Biochemist: A phenylalanine sits in a loop of our target, a SnoaL-like domain-containing protein, and two helices of a 71-residue minibinder meet around it.

The target sequence is: MGIKDLVKRWFDLWESGDFNSLPIAENFKHSSPFGTIVGKKTYLELVATNKDKFLGHKFELHEALYGENRAGVRYTTTQGDFSMEVSEWYYVQDNLILEIIAYYHIGEIREERKLSFPNKTPK

The starting binder is: SEEDERDFKTFMRYADIYAGFIKTAKEEGEEELADEMKRNLAKTAKKFLENHDLPEEKREEIRELVREAQR

Modelled complex:
């Protein structure tokens, strides 16, 4: 199974909620703004125990770049009227996902508050 | 504003997920992980409150979520 198929399978399983089938290594590591989770067992305990909070999530992939053992994916996740943009980076070894690094914000930074004006004020 | 309301919904949804993760980590004896997640949730909530003009009612809702996760 190639890296493209592993990444696709990651999203398919997350949409179906079949977390025990995730193609992750025993020493899998998941890093995000809220923390770093080490170990397949710990990761599955967290997501499976809280499965009902993820029901109905959909993933819209915007862009994916695939190397031999690394991938980068930019996507939007949605659930009802909720949505969030994510950039995720995958490291693959021996046909298993060894590590994911996720970058996202959960609304704490307002993009519309950035000022970037090409404004030339007359005298 | 509408932007504040959308950001509030996003924040509350994901903060609730991470509160669930904190609770699960504590129950499984993953104390260092739980402590890391508590600190990061509090930091993110502080930034959210600093960057948004929300009714006091919603601001208190955020503070209560963080307090409950800290238990």
């Amino acid at each position: 199974m190639g890296i493209k198929d592993l990444v696709k399978r990651w999203f398919d399983l997350w949409e179906s909620g079949d977390f025990n089938s995730l193609p992750i290594a025993e020493n899998f590591k998941h890093s995000s703004p809220f923390g770093t989770i080490v170990g397949k067992k710990t990761y599955l305990e967290l997501v499976a125990t809280n499965k009902d909070k993820f029901l109905g999530h959909k993933f819209e992939l915007h862009e994916a770049l695939y190397g031999e053992n690394r991938a980068g994916v930019r996507y939007t996740t949605t659930q009802g009227d909720f949505s969030m943009e994510v950039s995720e980076w995958y490291y693959v070894q021996d046909n298993l996902i060894l590590e994911i690094i996720a970058y996202y914000h959960i609304g704490e930074i307002r993009e519309e508050r950035k000022l970037s004006f090409p404004n030339k004020t007359p005298k | 504003s509408e932007e504040d309301e959308r950001d509030f919904k996003t924040f509350m949804r994901y903060a609730d997920i991470y509160a669930g993760f904190i609770k699960t980590a504590k129950e499984e004896g993953e104390e260092e992980l739980a402590d890391e997640m508590k600190r990061n949730l509090a930091k993110t909530a502080k930034k959210f409150l600093e960057n948004h003009d929300l009714p006091e009612e919603k601001r208190e809702e955020i503070r209560e979520l963080v307090r409950e996760a800290q238990r």

How do they fit together?

Structural biologist: All structures and binding outcomes here are computed predictions, with nothing measured. That residue is target Phe34, touched by binder Tyr18, Asn40, Leu41 and Thr44. The binder's first helix also runs past target Leu46, Phe54 and Phe82, while its second reaches the target loop around Glu108. We compare each mutant with the parent sequence, meaning the best binder so far.

Biochemist: What does Thr10Ile + Tyr14Val + Lys43Arg do?

Structural biologist: Predicted binding is stronger, and this becomes the parent sequence. In the first helix, position 10 trades target Ile106 for Phe82 and Met84, suitably hydrophobic partners for isoleucine. Val14 keeps target Met84 but exchanges His57 and Ile106 for Phe34 and Tyr104. In the second helix, Arg43 hydrogen-bonds to the target's Phe34 backbone, where lysine has no lasting partner. No single mutation can take the credit.

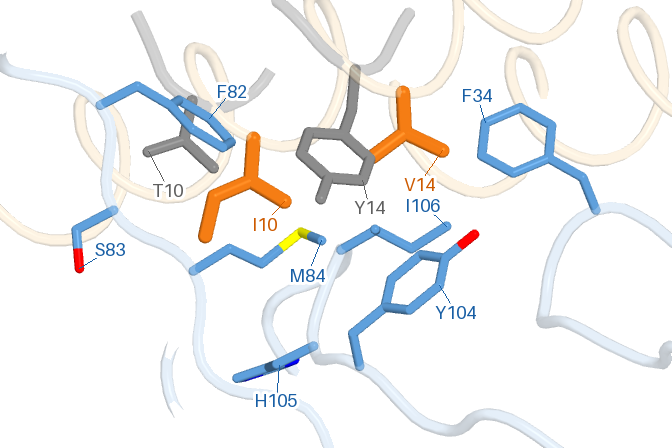
Tyr14Val and Thr10Ile near target Phe34, Phe82, Met84 and Ile106, with old side chains gray, new ones orange and target residues blue. Here and below, any dashes link polar atoms that lie close in one sampled model; the text goes by what most predictions agree on, which may be fewer bonds.

Biochemist: And Ile17Val + Met37Leu + Thr44Val?

Structural biologist: Predicted affinity is about the same, so the parent sequence stays. Val17 lies against target Lys53 and Phe54 as isoleucine does, position 37 only grazes the target either way, and Val44 retains target Phe34.

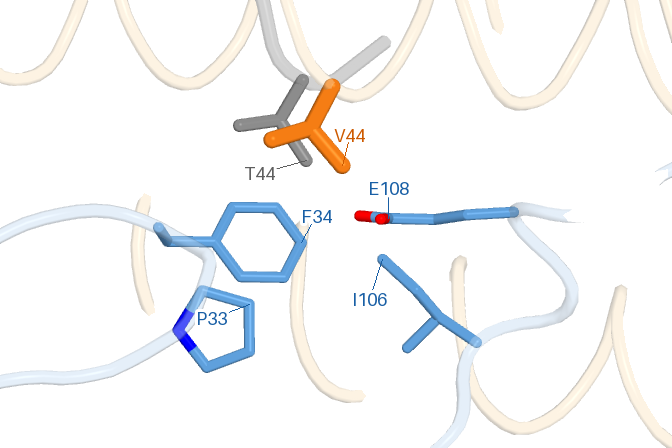
Thr44Val beside target Pro33, Phe34, Ile106 and Glu108.

Biochemist: How about Glu3Arg + Ile17Lys + Glu28Met + Thr44Val?

Structural biologist: Predicted affinity rises, and all four mutations join the parent sequence. Position 3, previously unengaged, forms a salt bridge with target Glu111. Lys17 keeps isoleucine's packing and adds hydrogen bonds to target His57, Gln79 and the Lys53 backbone. Met28 rests on target Thr42 and Glu45, removing a negative charge beside that glutamate. Val44 adds target Ile106 and Glu108. Better charge matching plausibly contributes, though the effects aren't separated.

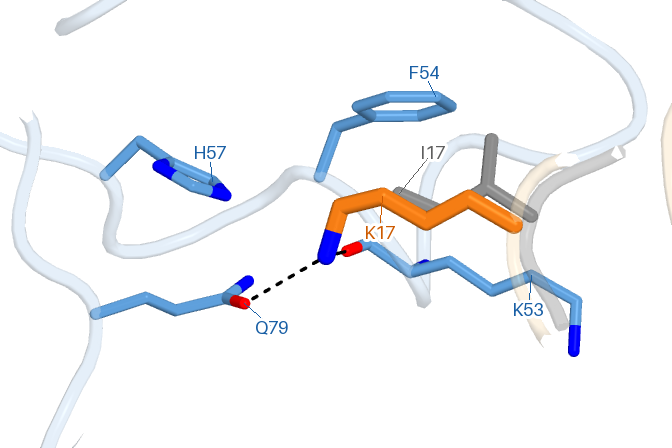
Ile17Lys among target Lys53, Phe54, His57 and Gln79.

Biochemist: What happens with Lys17Val + Leu41Val + Asn51Tyr?

Structural biologist: The predicted effect is neutral, and they aren't kept. Val17 gives up lysine's hydrogen bonds but still meets target Lys53 and Phe54, and Val41 still reaches target Phe34. Position 51 swaps a hydrogen bond to the target's Glu108 backbone for one from its own backbone to target Arg110.

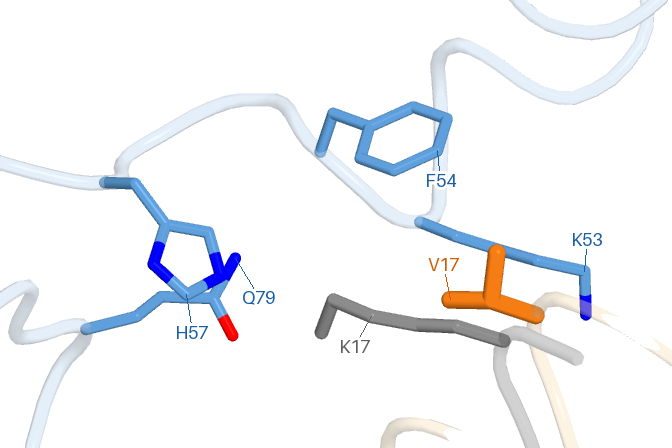
Lys17Val facing target Lys53, Phe54, His57 and Gln79.

Biochemist: And Ala15Gly + Met37Leu + Asn51Tyr?

Structural biologist: This mutant is predicted to be harmless, without displacing the parent sequence. Gly15 and Leu37 merely brush the target's Phe34 loop. Tyr51 loses asparagine's hydrogen bond but spreads along target Gly107 through Arg110, perhaps an even trade.

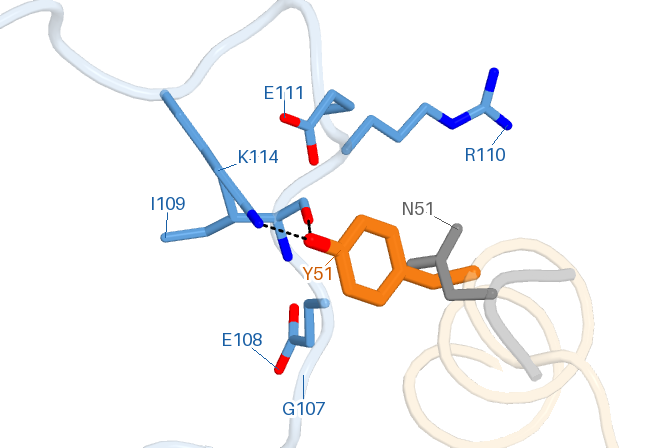
Asn51Tyr alongside target Gly107, Glu108, Ile109 and Arg110.

Biochemist: What about Arg13Pro + Glu36Val + Leu41Phe + Phe48Ser?

Structural biologist: Predicted binding is far weaker. Pro13 loses arginine's hydrogen bonds to target Gln79, salt bridge with Asp81 and packing against Phe82, while Ser48 abandons target Gly107 and Glu108. The binder shifts, bringing Val36 to target Leu65 and Phe41 to target Tyr103. Proline lacks the backbone hydrogen that a helix relies on, so it may distort the first helix.

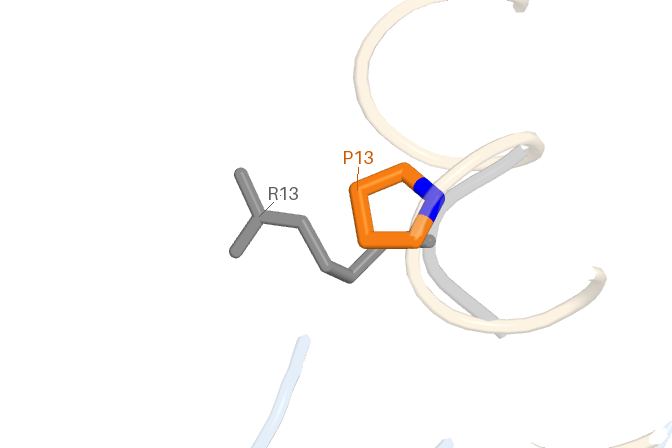
Arg13Pro, with the parent binder superimposed on the mutant's pose and no target residue near enough to draw.

Biochemist: How does Asp7Glu + Lys17Ile + Glu30Asp + Val44Thr fare?

Structural biologist: The modelled interaction is about as strong, so nothing carries forward. The binder shifts, and position 7 leaves its salt bridge with target Lys114 to touch His105. Ile17 drops lysine's hydrogen bonds, Asp30 in the connecting loop loses target Thr42, and Thr44 retains only target Phe34. The contacts don't explain why these losses cost so little.

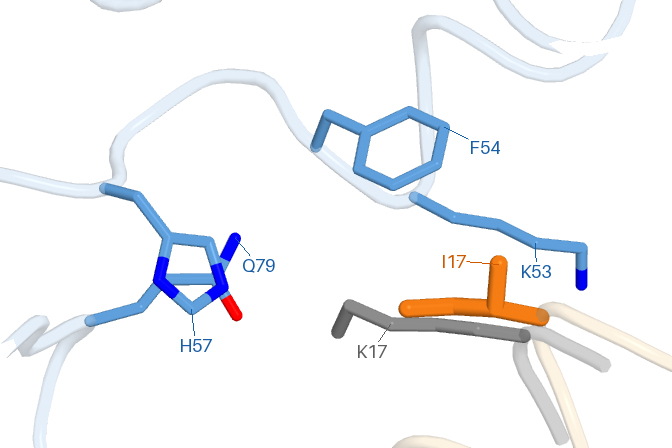
Lys17Ile beside target Lys53, Phe54, His57 and Gln79.

Biochemist: And Asp7Tyr + Arg13Ser + Leu41Met?

Structural biologist: Predicted affinity holds level, and the parent sequence stands. Tyr7 lies along target His105 through Gly107, Met41 keeps target Phe34, and Ser13 touches target Phe82 without arginine's polar links. Those links therefore look dispensable here. Binder Tyr18 also loses its hydrogen bond to target Tyr104.

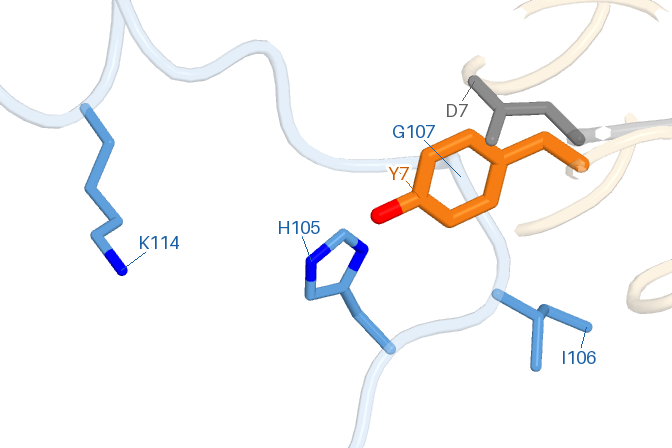
Asp7Tyr near target His105, Ile106, Gly107 and Lys114.

Biochemist: What comes of Val14Thr + Tyr18Ser + Phe21Val + Glu36Leu?

Structural biologist: Predicted affinity falls sharply. In the parent sequence, Tyr18 leans on target Phe34 and hydrogen-bonds to Ser32 and Tyr104, while binder Phe21 nestles among target Ile37, Leu46, Val47, Asn50 and Phe54. The mutant docks differently, with Thr14 and Ser18 at target Tyr103, Val21 at target Trp89 and Ile101, and Leu36 around target Leu65. Losing both rings probably removes the original anchors.

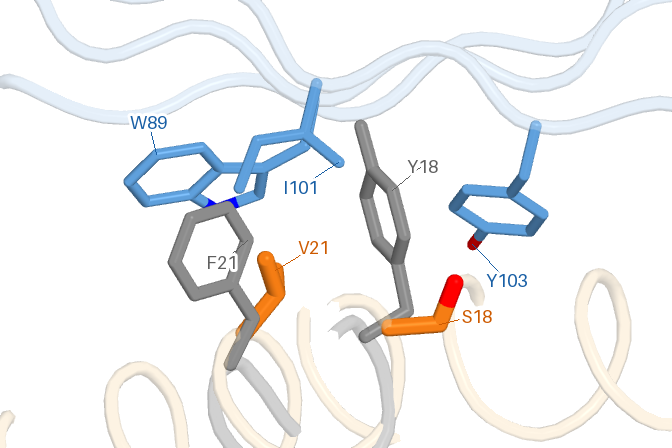
Phe21Val and Tyr18Ser near target Trp89, Ile101 and Tyr103, with the parent binder superimposed on the mutant's pose.

Biochemist: And Lys17His + Tyr18Phe + Leu33His + Asn40Val?

Structural biologist: The predicted effect is strongly negative. Phe18 and Val40 still touch target Phe34, but their side chains cannot hydrogen-bond to target Ser32, Tyr104 or the Phe34 backbone. His17 loses lysine's hydrogen bonds too, though His33 gains one to the target's Val38 backbone. Since position 17 tolerates that loss elsewhere, I suspect the polar groups at 18 and 40 matter more.

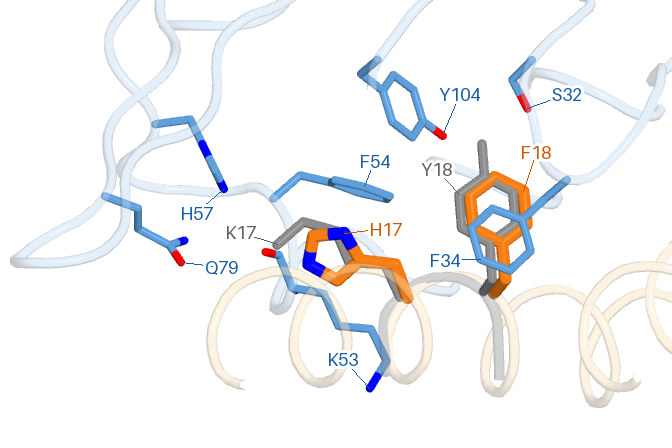
Lys17His and Tyr18Phe with target Ser32, Phe34, Lys53, Phe54 and Tyr104.

Biochemist: What does Ile10Thr + Met28Glu + Glu36Gln + Arg43Lys give?

Structural biologist: Predicted binding is essentially unchanged, and we keep the parent sequence. Thr10 holds target Phe82, Glu28 again puts like charge near target Glu45, and positions 36 and 43 disengage. Three earlier mutations are undone here, so none of them seems essential.

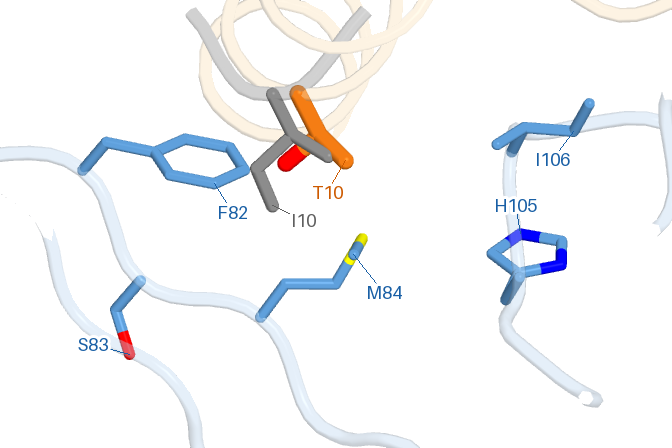
Ile10Thr near target Phe82, Met84 and Ile106.

Biochemist: How about Tyr18Phe + Phe21Asn + Glu36Asp?

Structural biologist: The modelled interaction gets much weaker. Phe18 again lacks tyrosine's hydrogen bonds, and Asp36 only skims the target around Gly35. Asn21 hydrogen-bonds to target Asn50 but surrenders the ring's packing, probably a poor exchange in such a hydrophobic pocket.

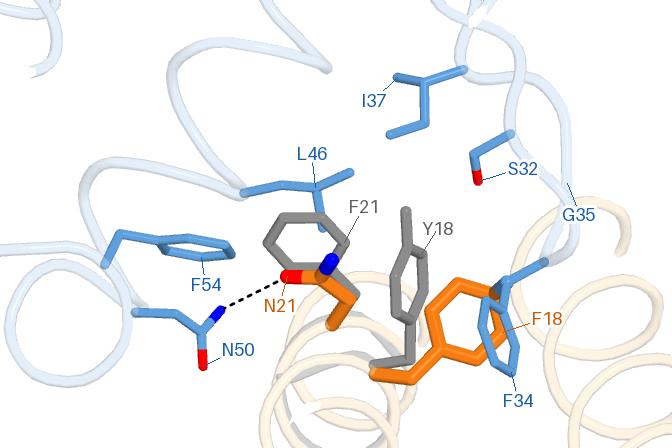
Phe21Asn and Tyr18Phe among target Ser32, Phe34, Leu46, Asn50 and Phe54.

Biochemist: And Arg6Lys + Lys9Phe + Thr24Trp + Ala25Phe?

Structural biologist: This combination is predicted to be very harmful. Lys6 has no stable partner, Phe9 forfeits a salt bridge with target Asp81, and Trp24 loses threonine's hydrogen bond to target Asn50. Phe25 adds packing against target Ile37 and Leu46. Two bulky neighbours may crowd the helix where it meets the target, but that is an inference.

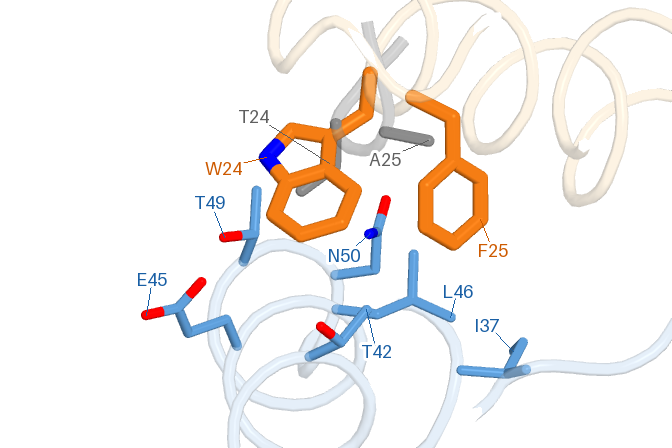
Thr24Trp and Ala25Phe against target Ile37, Glu45, Leu46, Thr49 and Asn50.

Biochemist: What happens with Arg13Asn + Phe21Ala + Met37Leu?

Structural biologist: Predicted binding is weaker. Asn13 keeps target Gln79 and Phe82 but loses Asp81, and Leu37 remains peripheral. Ala21 scarcely reaches the pocket that phenylalanine fills. Other mutants tolerate Leu37 or serine at 13, making the missing ring the likeliest cause.

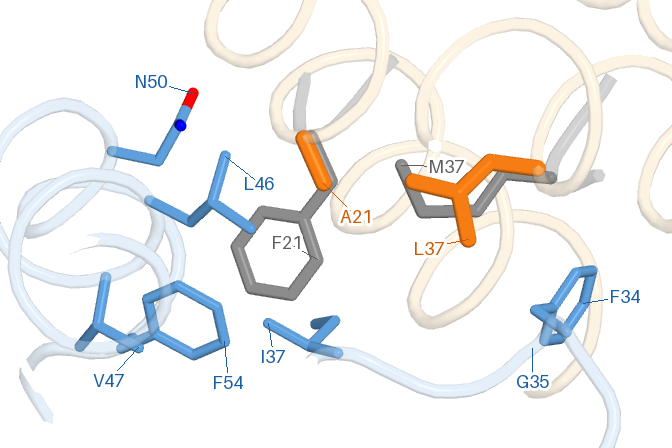
Phe21Ala and Met37Leu near target Phe34, Ile37, Leu46, Asn50 and Phe54.

Biochemist: And Lys17Ile + Glu36Asn + Phe48Val?

Structural biologist: Predicted affinity hardly moves, leaving the parent sequence in place. Ile17 preserves packing against target Lys53 and Phe54, Asn36 lets go of target Gly35, and Val48 only grazes the target loop that phenylalanine rests on. This ring appears to matter much less than binder Phe21.

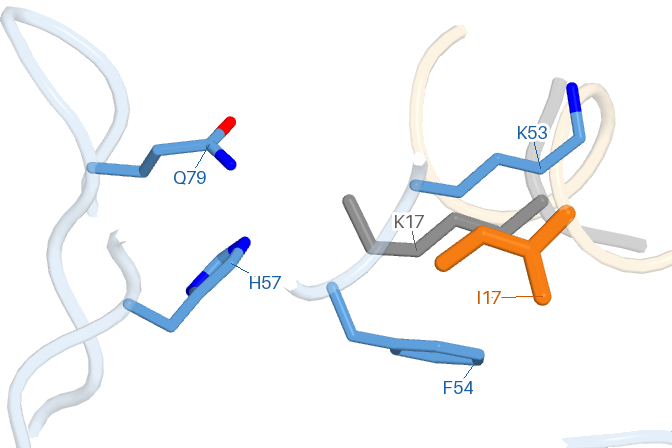
Lys17Ile with target Lys53, Phe54, His57 and Gln79.

Biochemist: What about Lys9Arg + Lys17Ile + Phe48Val?

Structural biologist: The predicted effect is again neutral, and none is adopted. Ile17 and Val48 behave as before. Arg9 keeps the positive charge yet loses the salt bridge with target Asp81, suggesting that this pairing is optional.

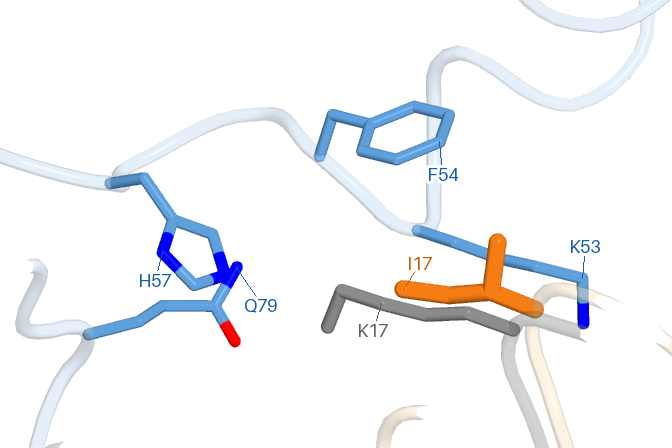
Lys17Ile next to target Lys53, Phe54, His57 and Gln79.

Biochemist: How does Phe21Ile + Ala25Glu + Leu41Ala fare?

Structural biologist: Predicted affinity falls a long way. Ile21 retains target Leu46, Asn50 and Phe54 but misses Ile37 and Val47. Glu25 sets a charge against the target's hydrophobic Leu46, and Ala41 offers target Phe34 less surface. Each could contribute.

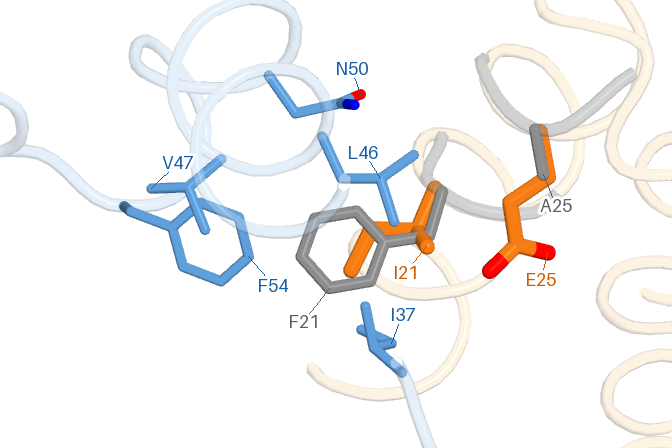
Phe21Ile and Ala25Glu among target Ile37, Leu46, Val47, Asn50 and Phe54.

Biochemist: And Phe21Ser + Glu36Asp + Phe48Tyr?

Structural biologist: The modelled interaction gets weaker. Small, polar Ser21 reaches only target Leu46. Asp36 disengages, and Tyr48 keeps target Gly107 but not Glu108. Positions 36 and 48 shed contacts harmlessly elsewhere, which points toward the underfilled pocket.

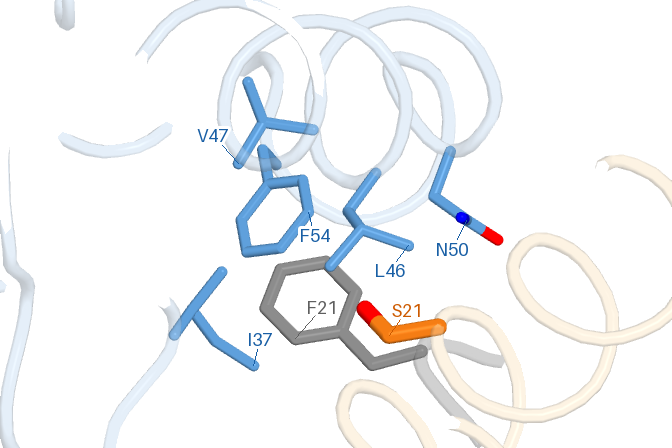
Phe21Ser facing target Ile37, Leu46, Val47, Asn50 and Phe54.

Biochemist: What does Asp16Leu + Phe21Ala + Leu33Lys do?

Structural biologist: Predicted binding is much weaker. Ala21 retains only target Leu46, Leu16 cannot form aspartate's salt bridge with target Lys53, and Lys33 loses leucine's hydrophobic contact with target Ile37. The drop exceeds that of the earlier Phe21Ala mutant, so position 16, position 33 or both may also contribute.

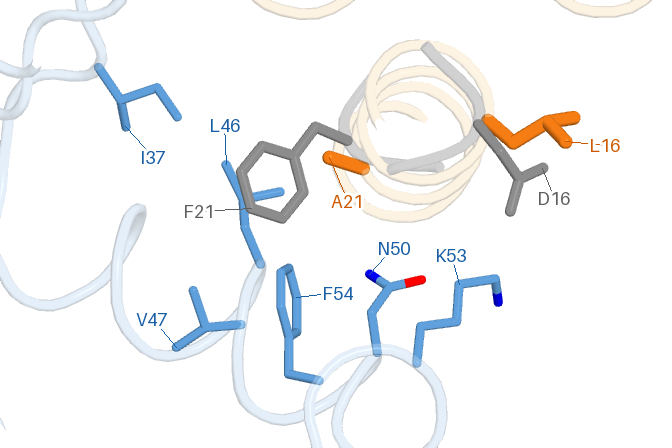
Phe21Ala and Asp16Leu near target Ile37, Leu46, Lys53 and Phe54.

Biochemist: Which design comes out best overall?

Structural biologist: The one carrying Glu3Arg + Thr10Ile + Tyr14Val + Ile17Lys + Glu28Met + Lys43Arg + Thr44Val, whose predicted binding is far stronger than the starting binder's.

Its sequence is: SERDERDFKIFMRVADKYAGFIKTAKEMGEEELADEMKRNLARVAKKFLENHDLPEEKREEIRELVREAQR

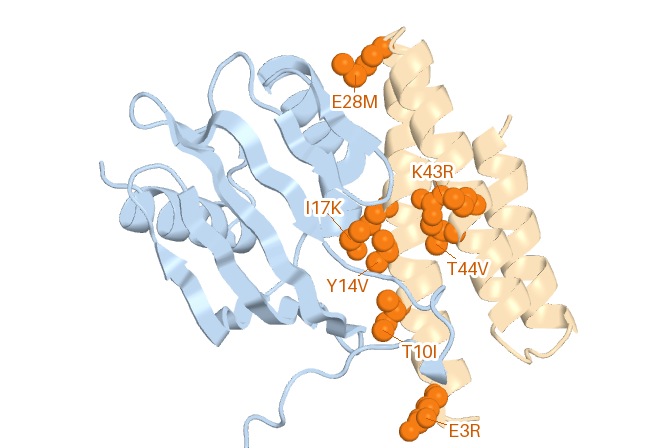
The whole final complex, with the target pale blue, the binder pale orange and side chains that differ from the start as orange spheres.

Biochemist: So what does this target want from a binder?

Structural biologist: The predictions favor two aromatic anchors on the binder's first helix. Phe21 fills the pocket lined by target Ile37, Leu46, Val47 and Phe54, and Tyr18 offers a ring to target Phe34 and a hydroxyl to Ser32 and Tyr104. Every mutant replacing either has weaker predicted binding, although each also carries other mutations.

Around them, the favored binder has compact hydrophobic side chains at 10, 14 and 44, arginine at 3 opposite target Glu111, and an uncharged residue at 28 beside target Glu45. Those gains belong to groups of mutations, and several can be undone without apparent cost. Position 17 accepts lysine, isoleucine or valine, all able to lie against target Lys53 and Phe54, and positions 36, 37, 48 and 51 allow some variety.

The predictions argue against shrinking either anchor or removing the Tyr18 hydroxyl. More tentatively, they disfavor proline within the first helix, bulky rings at 24 and 25, charge at 25 or 33, and giving up the polar contacts of binder Asp16 and Asn40.